# Designing an antibody Fv against an HNH nuclease domain-containing protein

Target, an HNH nuclease domain-containing protein from a marine sediment metagenome: MARKLKTIRKNCDKLYREIITVRDEGRCQWCQKNTGQAVHHIIPRSKSAVLFHDLLNLILLCTPCHFKYHKDEAAGIYWFETTFSARWEYLHYPICDEWGKKLPRRNIIKSSWKKSDYEEIELSLKEKLAELKG

Starting Fv, numbered sequentially along each chain: VH: QVQLKESGPGLVAPSQSLSITCTVSGFSLRIYDVHWVRQPPGKGLEWLGIIRFNGILIYDSALMSRLSISKDNSKSQVFLKMNSLQSTDTAMYYCASRRINLKKYKDYWGQGTLVTVSA VL: DVLMTQTPLSLPVSLGDQASISCRSSQIIKQNDLGYDLEWYLQKPGQSPKLLIYKSSNRASGVPDRFSGSGSGTDFTLKISGVEAEDLGVYYCFQNSLFSSTFGGGTQLEIK

Here is the predicted structure of the unmutated complex.
């Protein structure tokens, strides 16, 4: 029996949260003091569905810093851009197609994303988690 | 053990297209990137592009209109295609990957495949 | 794109000498959160290239300590103390990033 898309997406969510917690050593990446409690998307899903599961778009924050980022996004972006400048530049680089043409992507998930795309994301996240824990 | 092996056509006529397959083993294309590099005979190394584990493609800006990189994760294959070949495209073509083991900084290269564009 | 300029193009040495190879980039190469930086490769005759130095100064696995890298910003140096016959070949600097990469033109290390 084939799994439903909702189940696959829920598993992807669980996987990337676990990966980011391991990668970021359980610590808030902004204050560097508190236990990390939330996985924050630097580029929100509404601006790029392609980056939603991209591990370089994800960062572990404590609840106070996560709230601070949402309350004052300009401060959060300044902090991230200056602290993780390579990731910031990467996140703004256009996605290329197989012929090298740069194609900006927007959040059109229901019209452009197949179940098989999420299955491939899930496999990639599973393998990445195993590599980190191995 | 980690291995990469290029397979290409050898001899290609000008204005035609090149297709090279990089077959990898010992690591997953779902979590590691693959670079393409070429070296014209007697000349230096030229970076062509990269396909990231997540499918993101980046090409050398001078060649990007003629290059296409793709992969098949389940077959462990990465593909390079280049259109409109000229004699200056004669080179040894390599695929390479780096940091296959997070505990060691080590790169892995194929042996290369020579492609000759005969005038 | 980043342009990498390597000097000298050819470096004749005697065995046991110190060799020094320079690489200059057209843009500042920033140390970053992903470990991408300036790399050095050696290509021995008839072989594929092999990584020597990553992150400007760190030796790759199995690389002898006679190889040392230094530099930051736009200016980078590879030094080889006590050159051995197995060190002969062409050395390349390589700017590595998430979104573009560029080799230098190469420096051929050869015996006088």
């Amino acid at each position: 029996m084939a799994r439903k898309l909702k189940t696959i997406r829920k598993n992807c969510d669980k996987l990337y949260r676990e990966i980011i917690t391991v990668r970021d050593e359980g610590r808030c990446q902004w204050c560097q003091k508190n236990t990390g409690q939330a996985v924050h998307h630097i580029i929100p899903r509404s601006k790029s569905a392609v980056l939603f599961h991209d591990l370089l778009n994800l960062i572990l924050l404590c609840t106070p810093c996560h709230f601070k980022y949402h309350k004052d996004e300009a401060a959060g972006i300044y902090w991230f851009e200056t602290t993780f400048s390579a990731r910031w530049e990467y996140l703004h680089y256009p996605i290329c197609d197989e012929w090298g043409k740069k194609l900006p992507r927007r959040n059109i998930i229901k019209s452009s994303w197949k179940k098989s795309d999420y299955e491939e994301i899930e496999l990639s996240l599973k393998e990445k988690l195993a590599e980190l824990k191995g | 053990q980690v291995q990469l092996k290029e397979s290409g056509p050898g001899l290609v006529a000008p204005s035609q297209s090149l297709s090279i397959t990089c077959t990898v083993s010992g690591f997953s294309l779902r979590i590691y990137d693959v670079h393409w590099v070429r070296q014209p005979p007697g000349k230096g190394l030229e970076w062509l592009g990269i396909i990231r584990f997540n499918g993101i493609l980046i090409y050398d800006s001078a060649l990007m209109s003629r290059l296409s990189i793709s992969k098949d994760n389940s077959k462990s294959q990465v593909f390079l295609k280049m259109n409109s070949l000229q004699s200056t495209d004669t080179a040894m073509y390599y695929c390479a990957s780096r940091r296959i083991n997070l505990k060691k900084y080590k790169d892995y290269w194929g042996q290369g495949t020579l492609v000759t564009v005969s005038a | 794109d980043v342009l990498m300029t390597q000097t000298p193009l050819s470096l004749p040495v005697s065995l046991g000498d110190q060799a020094s190879i320079s690489c200059r980039s057209s843009q500042i190469i920033k140390q970053n959160d992903l470990g991408y930086d300036l790399e050095w490769y050696l290509q021995k005759p008839g072989q594929s290239p092999k990584l020597l130095i990553y992150k400007s100064s760190n030796r790759a696995s199995g690389v002898p300590d006679r190889f040392s890298g230094s530099g930051s910003g736009t200016d980078f140096t590879l030094k080889i103390s006590g050159v051995e016959a197995e060190d002969l070949g062409v050395y390349y600097c390589f700017q590595n990033s998430l979104f573009s990469s560029t080799f230098g033109g190469g420096t051929q290390l050869e015996i006088k």

All structures here are computed models, and every binding outcome is a prediction drawn from them rather than a measurement.

## The CDR1 loops and heavy-chain CDR2

The first mutant combines heavy-chain Tyr32→His with light-chain Asn32→Tyr. The original tyrosine hydrogen-bonds to target Glu131, and the asparagine rests against target Ala86. Predicted binding is reduced relative to the reference, the best design so far and here the starting Fv. Neither new residue keeps a steady contact, and light-chain Asp33 loses its salt bridge to target Arg87. The shorter histidine may fall short of the glutamate, while the new tyrosine may disturb its loop.

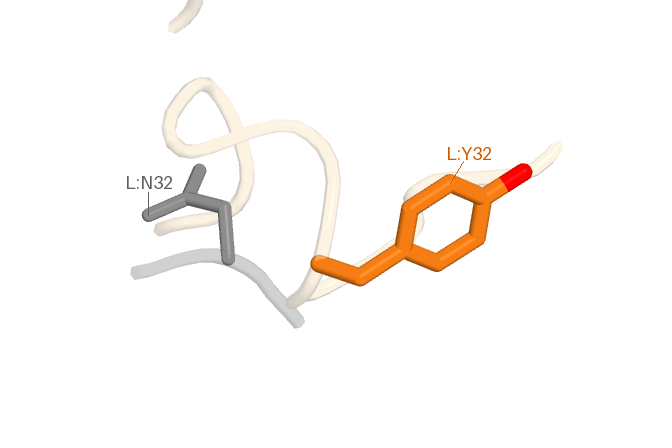
Light-chain Asn32→Tyr is shown with the old binder laid onto the new pose, the old side chain gray and the new one orange; target residues, blue in close-ups, are too distant to be drawn. The close-ups each come from a single predicted structure, whose polar contacts are dashed; only those that persist from model to model count as bonds in the text.

Next come heavy-chain Arg52→Tyr and Phe53→Asp. The arginine only grazes target Leu56 and Tyr90, and the phenylalanine has no steady partner. This mutant scores above the reference and replaces it, so both edits carry forward. The Fv repositions and Asp53 forms a salt bridge with target Lys128, although Tyr52 makes no stable contact and heavy-chain Asn54 loses its hydrogen bond to target Asp54. Exchanging an idle hydrophobic ring for a complementary charge is the likeliest benefit.

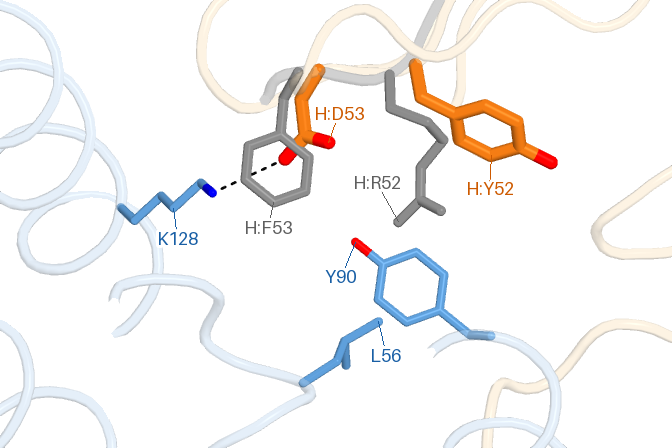
Heavy-chain Arg52→Tyr and Phe53→Asp are shown with target Leu56, Tyr90 and Lys128.

Heavy-chain Ile58→Val is paired with light-chain Leu34→Ile. Ile58 lies against target Tyr93, and Leu34 against target Leu56, Ala86 and Arg87. The predicted effect is negative. Val58 still reaches Tyr93, but in an altered binding orientation Ile34 retains only Arg87. Isoleucine branches closer to the backbone than leucine, which may fit this patch less well.

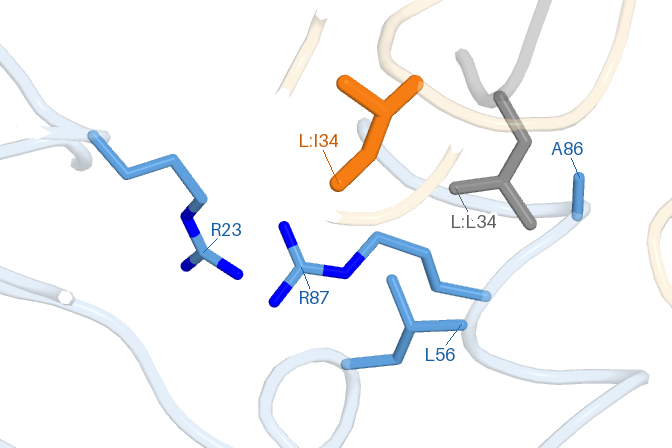
Light-chain Leu34→Ile is shown with target Arg23, Leu56, Ala86 and Arg87.

Heavy-chain Arg30→Ile and Asp53→Ile follow. Arg30 lies along target Leu123 and Ser124 and forms salt bridges with target Glu120 and Glu127, while Asp53 pairs with target Lys128. The result is a large predicted loss. No reliable complex emerges, so the new contacts are unknown, but removing charges that complement this helix is a plausible cause.

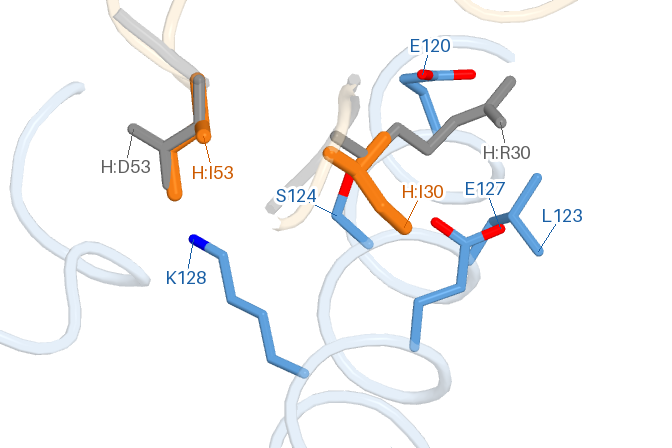
Heavy-chain Arg30→Ile and Asp53→Ile are shown with the mutant laid onto the earlier design's pose, beside target Glu120, Leu123, Ser124, Glu127 and Lys128.

## Contacts along the target helices

Heavy-chain Leu102→Phe and light-chain Leu98→Asn alter leucines that touch target Leu132 and Tyr90, respectively. The mutant scores below the reference. The Fv moves, with Phe102 keeping its partner and Asn98 only brushing Tyr90. A polar amide probably covers the aromatic ring less well than leucine does.

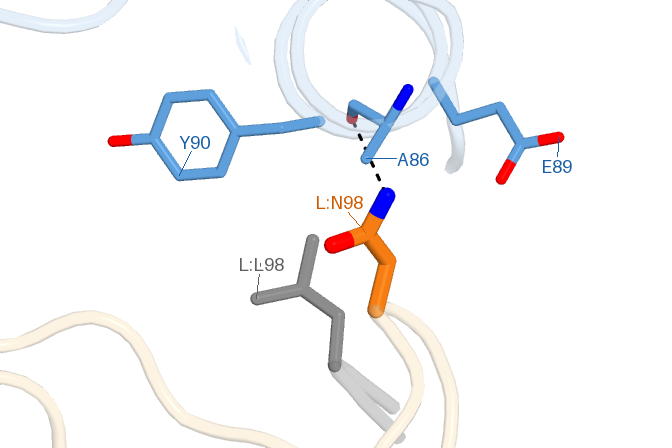
Light-chain Leu98→Asn is shown with target Ala86, Glu89 and Tyr90.

In another mutant, heavy-chain Ser28→Gly accompanies light-chain Leu34→Tyr. The serine hydrogen-bonds to target Glu127, and the leucine spans target Leu56, Ala86 and Arg87. This combination is predicted to be severely damaging. Glycine lacks the bonding hydroxyl, and Tyr34 holds only Leu56 as the Fv reorients. A new salt bridge between light-chain Lys30 and target Glu89 apparently cannot compensate.

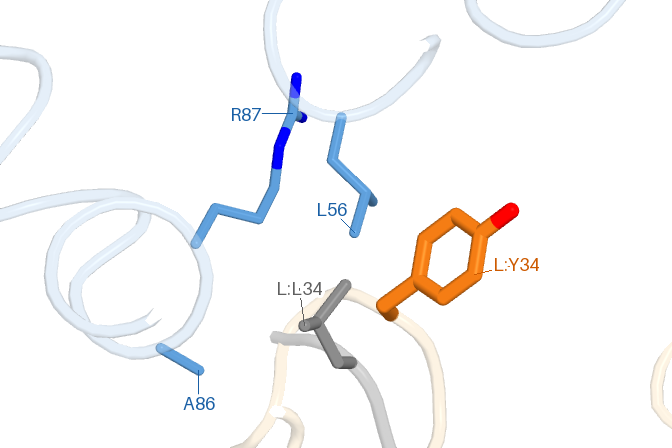
Light-chain Leu34→Tyr is shown with target Leu56, Ala86 and Arg87.

Heavy-chain Arg30→His and Leu102→Tyr revisit the arginine that bridges target Glu120 and Glu127 and the leucine beside target Leu132. Predicted binding is reduced. His30 lies along the same stretch of helix and hydrogen-bonds to Glu120, but forms no salt bridge. Tyr102 keeps Leu132, while light-chain Leu98 parts from target Tyr90. Histidine is mostly neutral, so positive charge may matter at position 30 beyond simple packing.

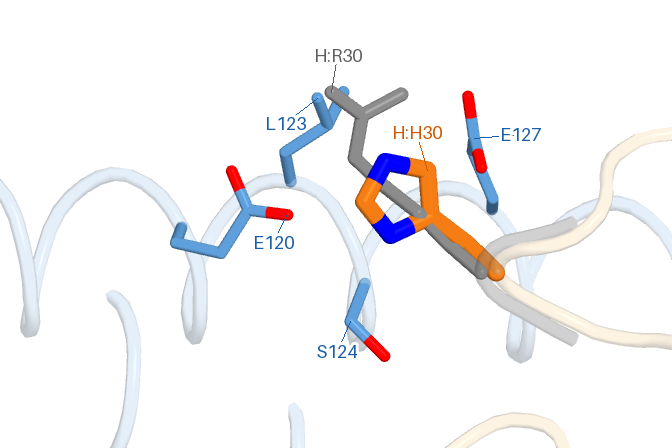
Heavy-chain Arg30→His is shown with target Glu120, Leu123, Ser124 and Glu127.

Light-chain Lys30→Leu, Asn32→Asp and Phe99→Val are made together. Lys30 has no steady partner, Asn32 touches target Ala86, and Phe99 covers target Glu89, Tyr90 and Tyr93. They give a predicted gain, and all three pass into the new reference. Asp32 and Val99 keep their predecessors' partners, and Leu30 skims target Ser85. As the Fv resettles, heavy-chain Tyr52 meets target Tyr90 and heavy-chain Ile31 meets target Ser124, though heavy-chain Arg30 loses its salt bridge to target Glu127. The smaller valine may allow a better overall fit, but no edit can be credited alone.

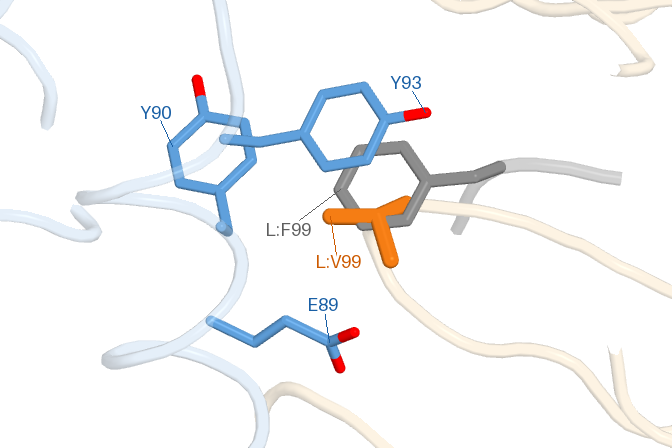
Light-chain Phe99→Val is shown with target Glu89, Tyr90 and Tyr93.

Heavy-chain Tyr52→Leu and Asn101→Phe are then joined by light-chain Leu98→Gly. Tyr52 contacts target Tyr90, Asn101 contacts target Leu56, and Leu98 contacts both, along with target Ala86 and Arg87. The mutant scores far below the reference. Leu52 keeps Tyr90 and Phe101 moves to target Leu55 and Lys128, but Gly98 makes only a faint approach to Tyr90. Deleting that side chain probably leaves a hydrophobic gap.

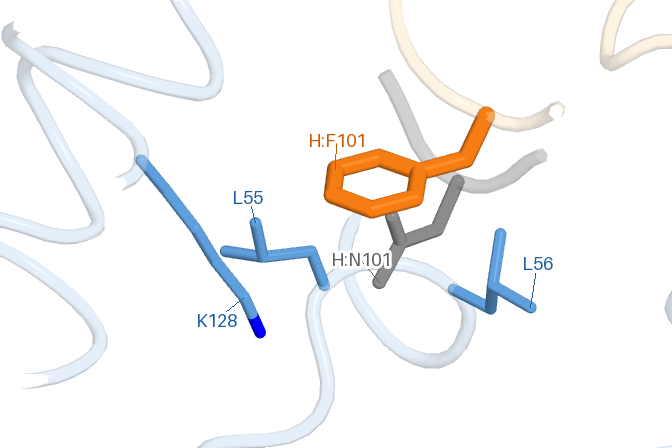
Heavy-chain Asn101→Phe is shown with target Leu55, Leu56 and Lys128.

The next edits are heavy-chain Asn54→Val and light-chain Val99→Met. In this reference, Asn54 again hydrogen-bonds to target Asp54, and Val99 sits against target Glu89, Tyr90 and Tyr93. A predicted loss follows. Val54 cannot make the hydrogen bond, which may contribute. Met99 keeps valine's partners, so the contacts do not reveal whether its extra length carries a cost.

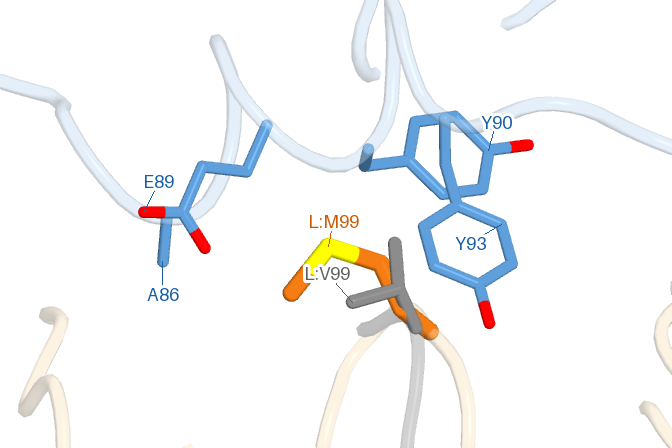
Light-chain Val99→Met is shown with target Ala86, Glu89, Tyr90 and Tyr93.

## Heavy-chain CDR2 and its neighbors

Heavy-chain Leu57→Trp comes with light-chain Asp32→Thr. The leucine leans on target Glu98 and the aspartate on target Ala86. The predicted effect is strongly negative. Trp57 only grazes target Cys96, as Thr32 does target Phe84. Heavy-chain Tyr59 and Ser68 also lose their hydrogen bonds to the backbone of Glu98, suggesting that the bulky ring disrupts the fit against this target loop.

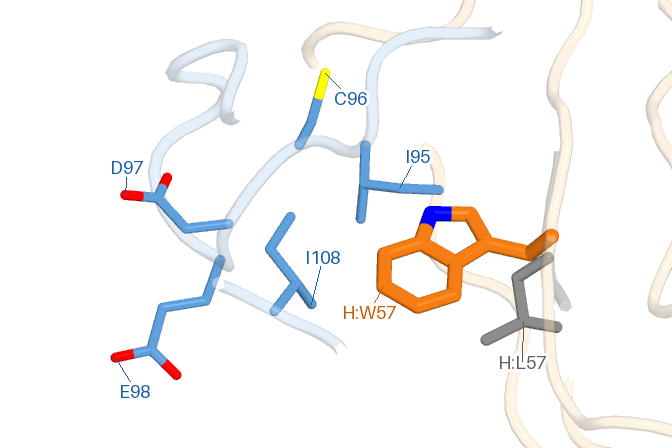
Heavy-chain Leu57→Trp is shown with target Ile95, Cys96, Asp97, Glu98 and Ile108.

Heavy-chain Leu57→Tyr and Ile58→Trp change adjacent residues that touch target Glu98 and Tyr93, respectively. Predicted binding is sharply reduced. Trp58 reaches target Tyr93 and Pro94, but Tyr57 makes only glancing contact with target Ile95 and Cys96. Heavy-chain Tyr59 again loses its bond to the Glu98 backbone. That repeated loss points to an aromatic ring at position 57, though Trp58 may contribute.

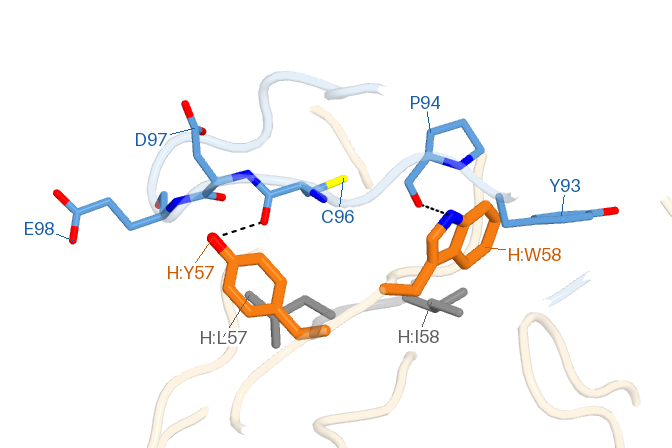
Heavy-chain Ile58→Trp and Leu57→Tyr are shown with target Tyr93, Pro94, Cys96, Asp97 and Glu98.

With heavy-chain Ile31→Gln and Leu102→Lys, two hydrophobic residues become polar. Ile31 nestles among target Ser124, Glu127, Lys128 and Glu131, while Leu102 now touches target Leu55 and Lys128. The edits bring a large predicted loss. Gln31 retains only Glu127, and Lys102 has no steady contact. Long charged side chains have hydrocarbon stems that likely suit nonpolar neighbors, and target Lys128 may also repel the new lysine.

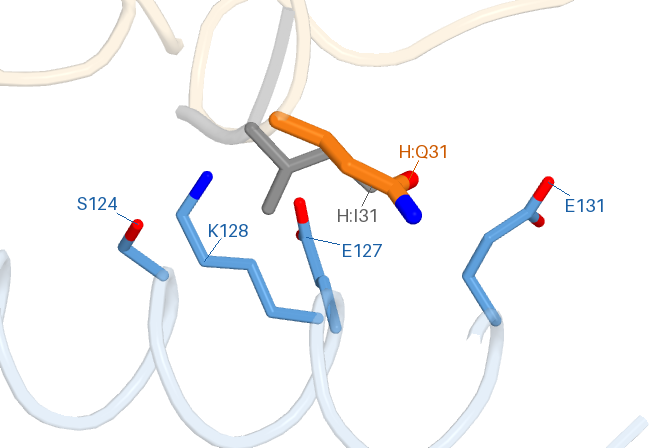
Heavy-chain Ile31→Gln is shown with target Ser124, Glu127, Lys128 and Glu131.

Heavy-chain Asp53→Asn and Asn101→Tyr replace the salt-bridge partner of target Lys128 and a neighbor of target Leu56. This mutant scores far below the reference. Asn53 merely brushes target Ser124, and Tyr101 finds no stable partner. Asparagine has nearly aspartate's shape, so the vanished bridge suggests that charge matters, although the tyrosine may share responsibility.

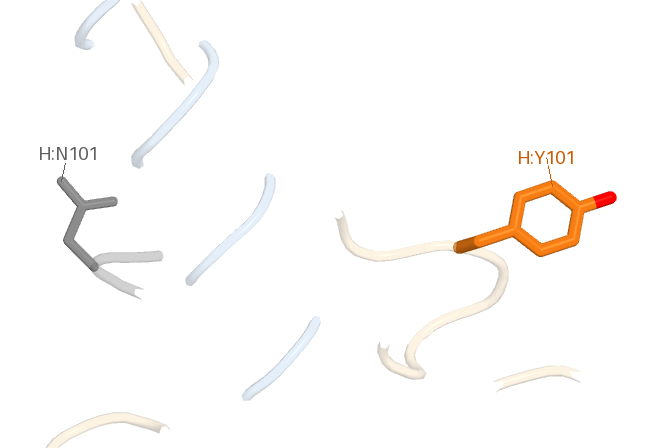
Heavy-chain Asn101→Tyr is shown with the old binder laid onto the new pose, with no target residue near enough to be drawn.

## Around target Tyr90 and Tyr93

Heavy-chain Ile58→Phe is combined with light-chain Ser100→Val. The isoleucine touches target Tyr93, whereas the serine has no steady contact. Predicted binding is improved, and the reference takes on both edits. Phe58 spreads across target Tyr90, Tyr93 and Ile95, and Val100 also meets Tyr93. Light-chain Asp32 gains a salt bridge to target Arg87 and a hydrogen bond to the backbone of target Ala86. Fuller burial of the tyrosines is a likely advantage, though size alone is insufficient, since Trp58 missed Tyr90 in its mutant.

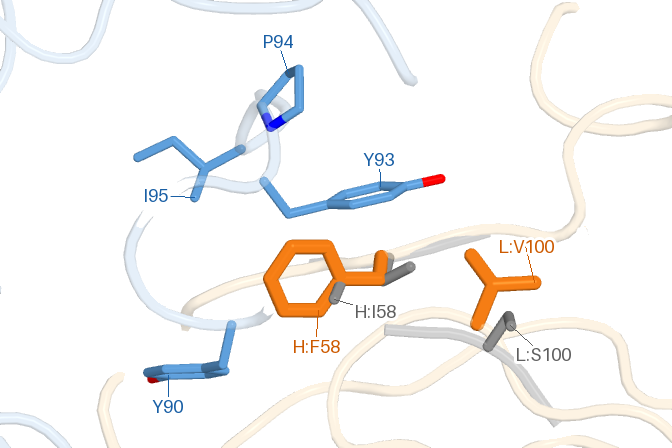
Heavy-chain Ile58→Phe and light-chain Ser100→Val are shown with target Tyr90, Tyr93, Pro94 and Ile95.

Heavy-chain Tyr52→His and light-chain Gln31→Lys alter a residue resting on target Tyr90 and one without a steady partner. The pair is predicted to be tolerated, scoring about level with the reference, and is not carried forward. His52 preserves the Tyr90 contact, and Lys31 makes backbone hydrogen bonds with target Ser85 and Ala86. However, light-chain Asp32 lets go of Ala86 and light-chain Leu34 leaves target Leu56, so gains and losses may cancel.

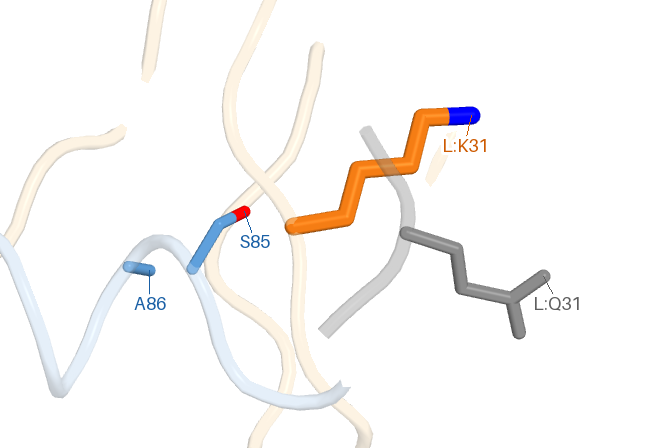
Light-chain Gln31→Lys is shown with target Ser85 and Ala86.

Heavy-chain Ile31→Met, Leu57→Asp and Tyr59→Asn are tested together. Ile31 contacts target Glu127, Lys128 and Glu131, and Leu57 skims target Ile95 through Glu98. Tyr59 lies against target Cys96 and Gly100 and hydrogen-bonds to the Glu98 backbone. The predicted effect is negative. Met31 keeps isoleucine's partners, but Asp57 and Asn59 make no steady contact, and heavy-chain Ser68 loses its own bond to Glu98. The asparagine is probably too short, and the aspartate may be repelled by this acidic loop.

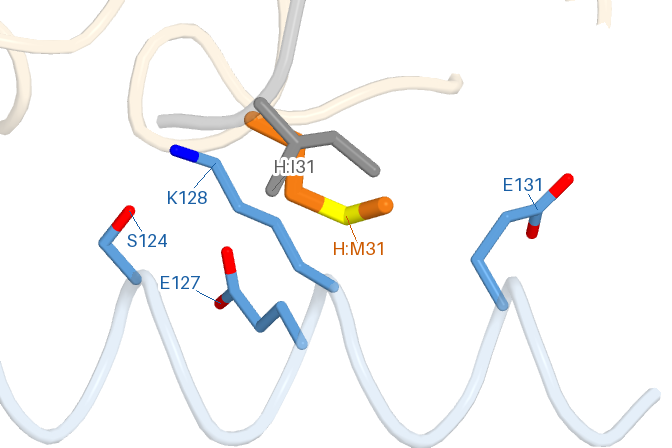
Heavy-chain Ile31→Met is shown with target Ser124, Glu127, Lys128 and Glu131.

## The complete interface

The best design overall is the reference established by heavy-chain Ile58→Phe and light-chain Ser100→Val. It also carries heavy-chain Arg52→Tyr and Phe53→Asp and light-chain Lys30→Leu, Asn32→Asp and Phe99→Val. It scores far above the starting Fv, and its interface is modeled with confidence.

Final Fv: VH: QVQLKESGPGLVAPSQSLSITCTVSGFSLRIYDVHWVRQPPGKGLEWLGIIYDNGILFYDSALMSRLSISKDNSKSQVFLKMNSLQSTDTAMYYCASRRINLKKYKDYWGQGTLVTVSA VL: DVLMTQTPLSLPVSLGDQASISCRSSQIILQDDLGYDLEWYLQKPGQSPKLLIYKSSNRASGVPDRFSGSGSGTDFTLKISGVEAEDLGVYYCFQNSLVVSTFGGGTQLEIK

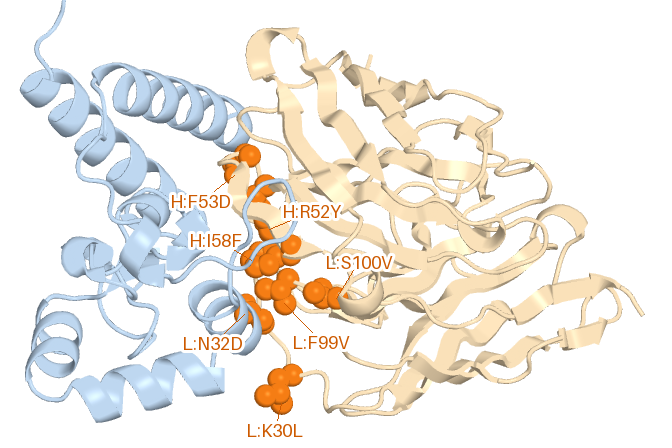
The whole final complex is shown with the target pale blue, the binder pale orange and side chains that differ from the start as orange spheres.

Because edits always came in groups, preferences at individual positions remain inferences. Along the target helix from Glu120 to Glu131, the predictions favor matched charges: heavy-chain Arg30 for target Glu120 and Glu127, and heavy-chain Asp53 for target Lys128. Heavy-chain Ser28 adds a hydrogen bond, while heavy-chain Ile31 and Leu102 supply nonpolar packing.

Around target Leu56, Tyr90 and Tyr93, they favor well-fitted hydrophobic side chains: heavy-chain Phe58 and light-chain Leu34, Leu98, Val99 and Val100. Heavy-chain position 52 appears to accept tyrosine or histidine. Nearby, light-chain Asp32 and Asp33 complement target Arg87. The target loop around Glu98 is best served in the models by heavy-chain Leu57 and by hydrogen bonds from heavy-chain Tyr59 and Ser68.

The predictions disfavor mutants that neutralize heavy-chain position 30 or 53, put aromatic rings at heavy-chain position 57, 101 or 102, replace light-chain Leu34, or trade light-chain Leu98 for a small or polar residue.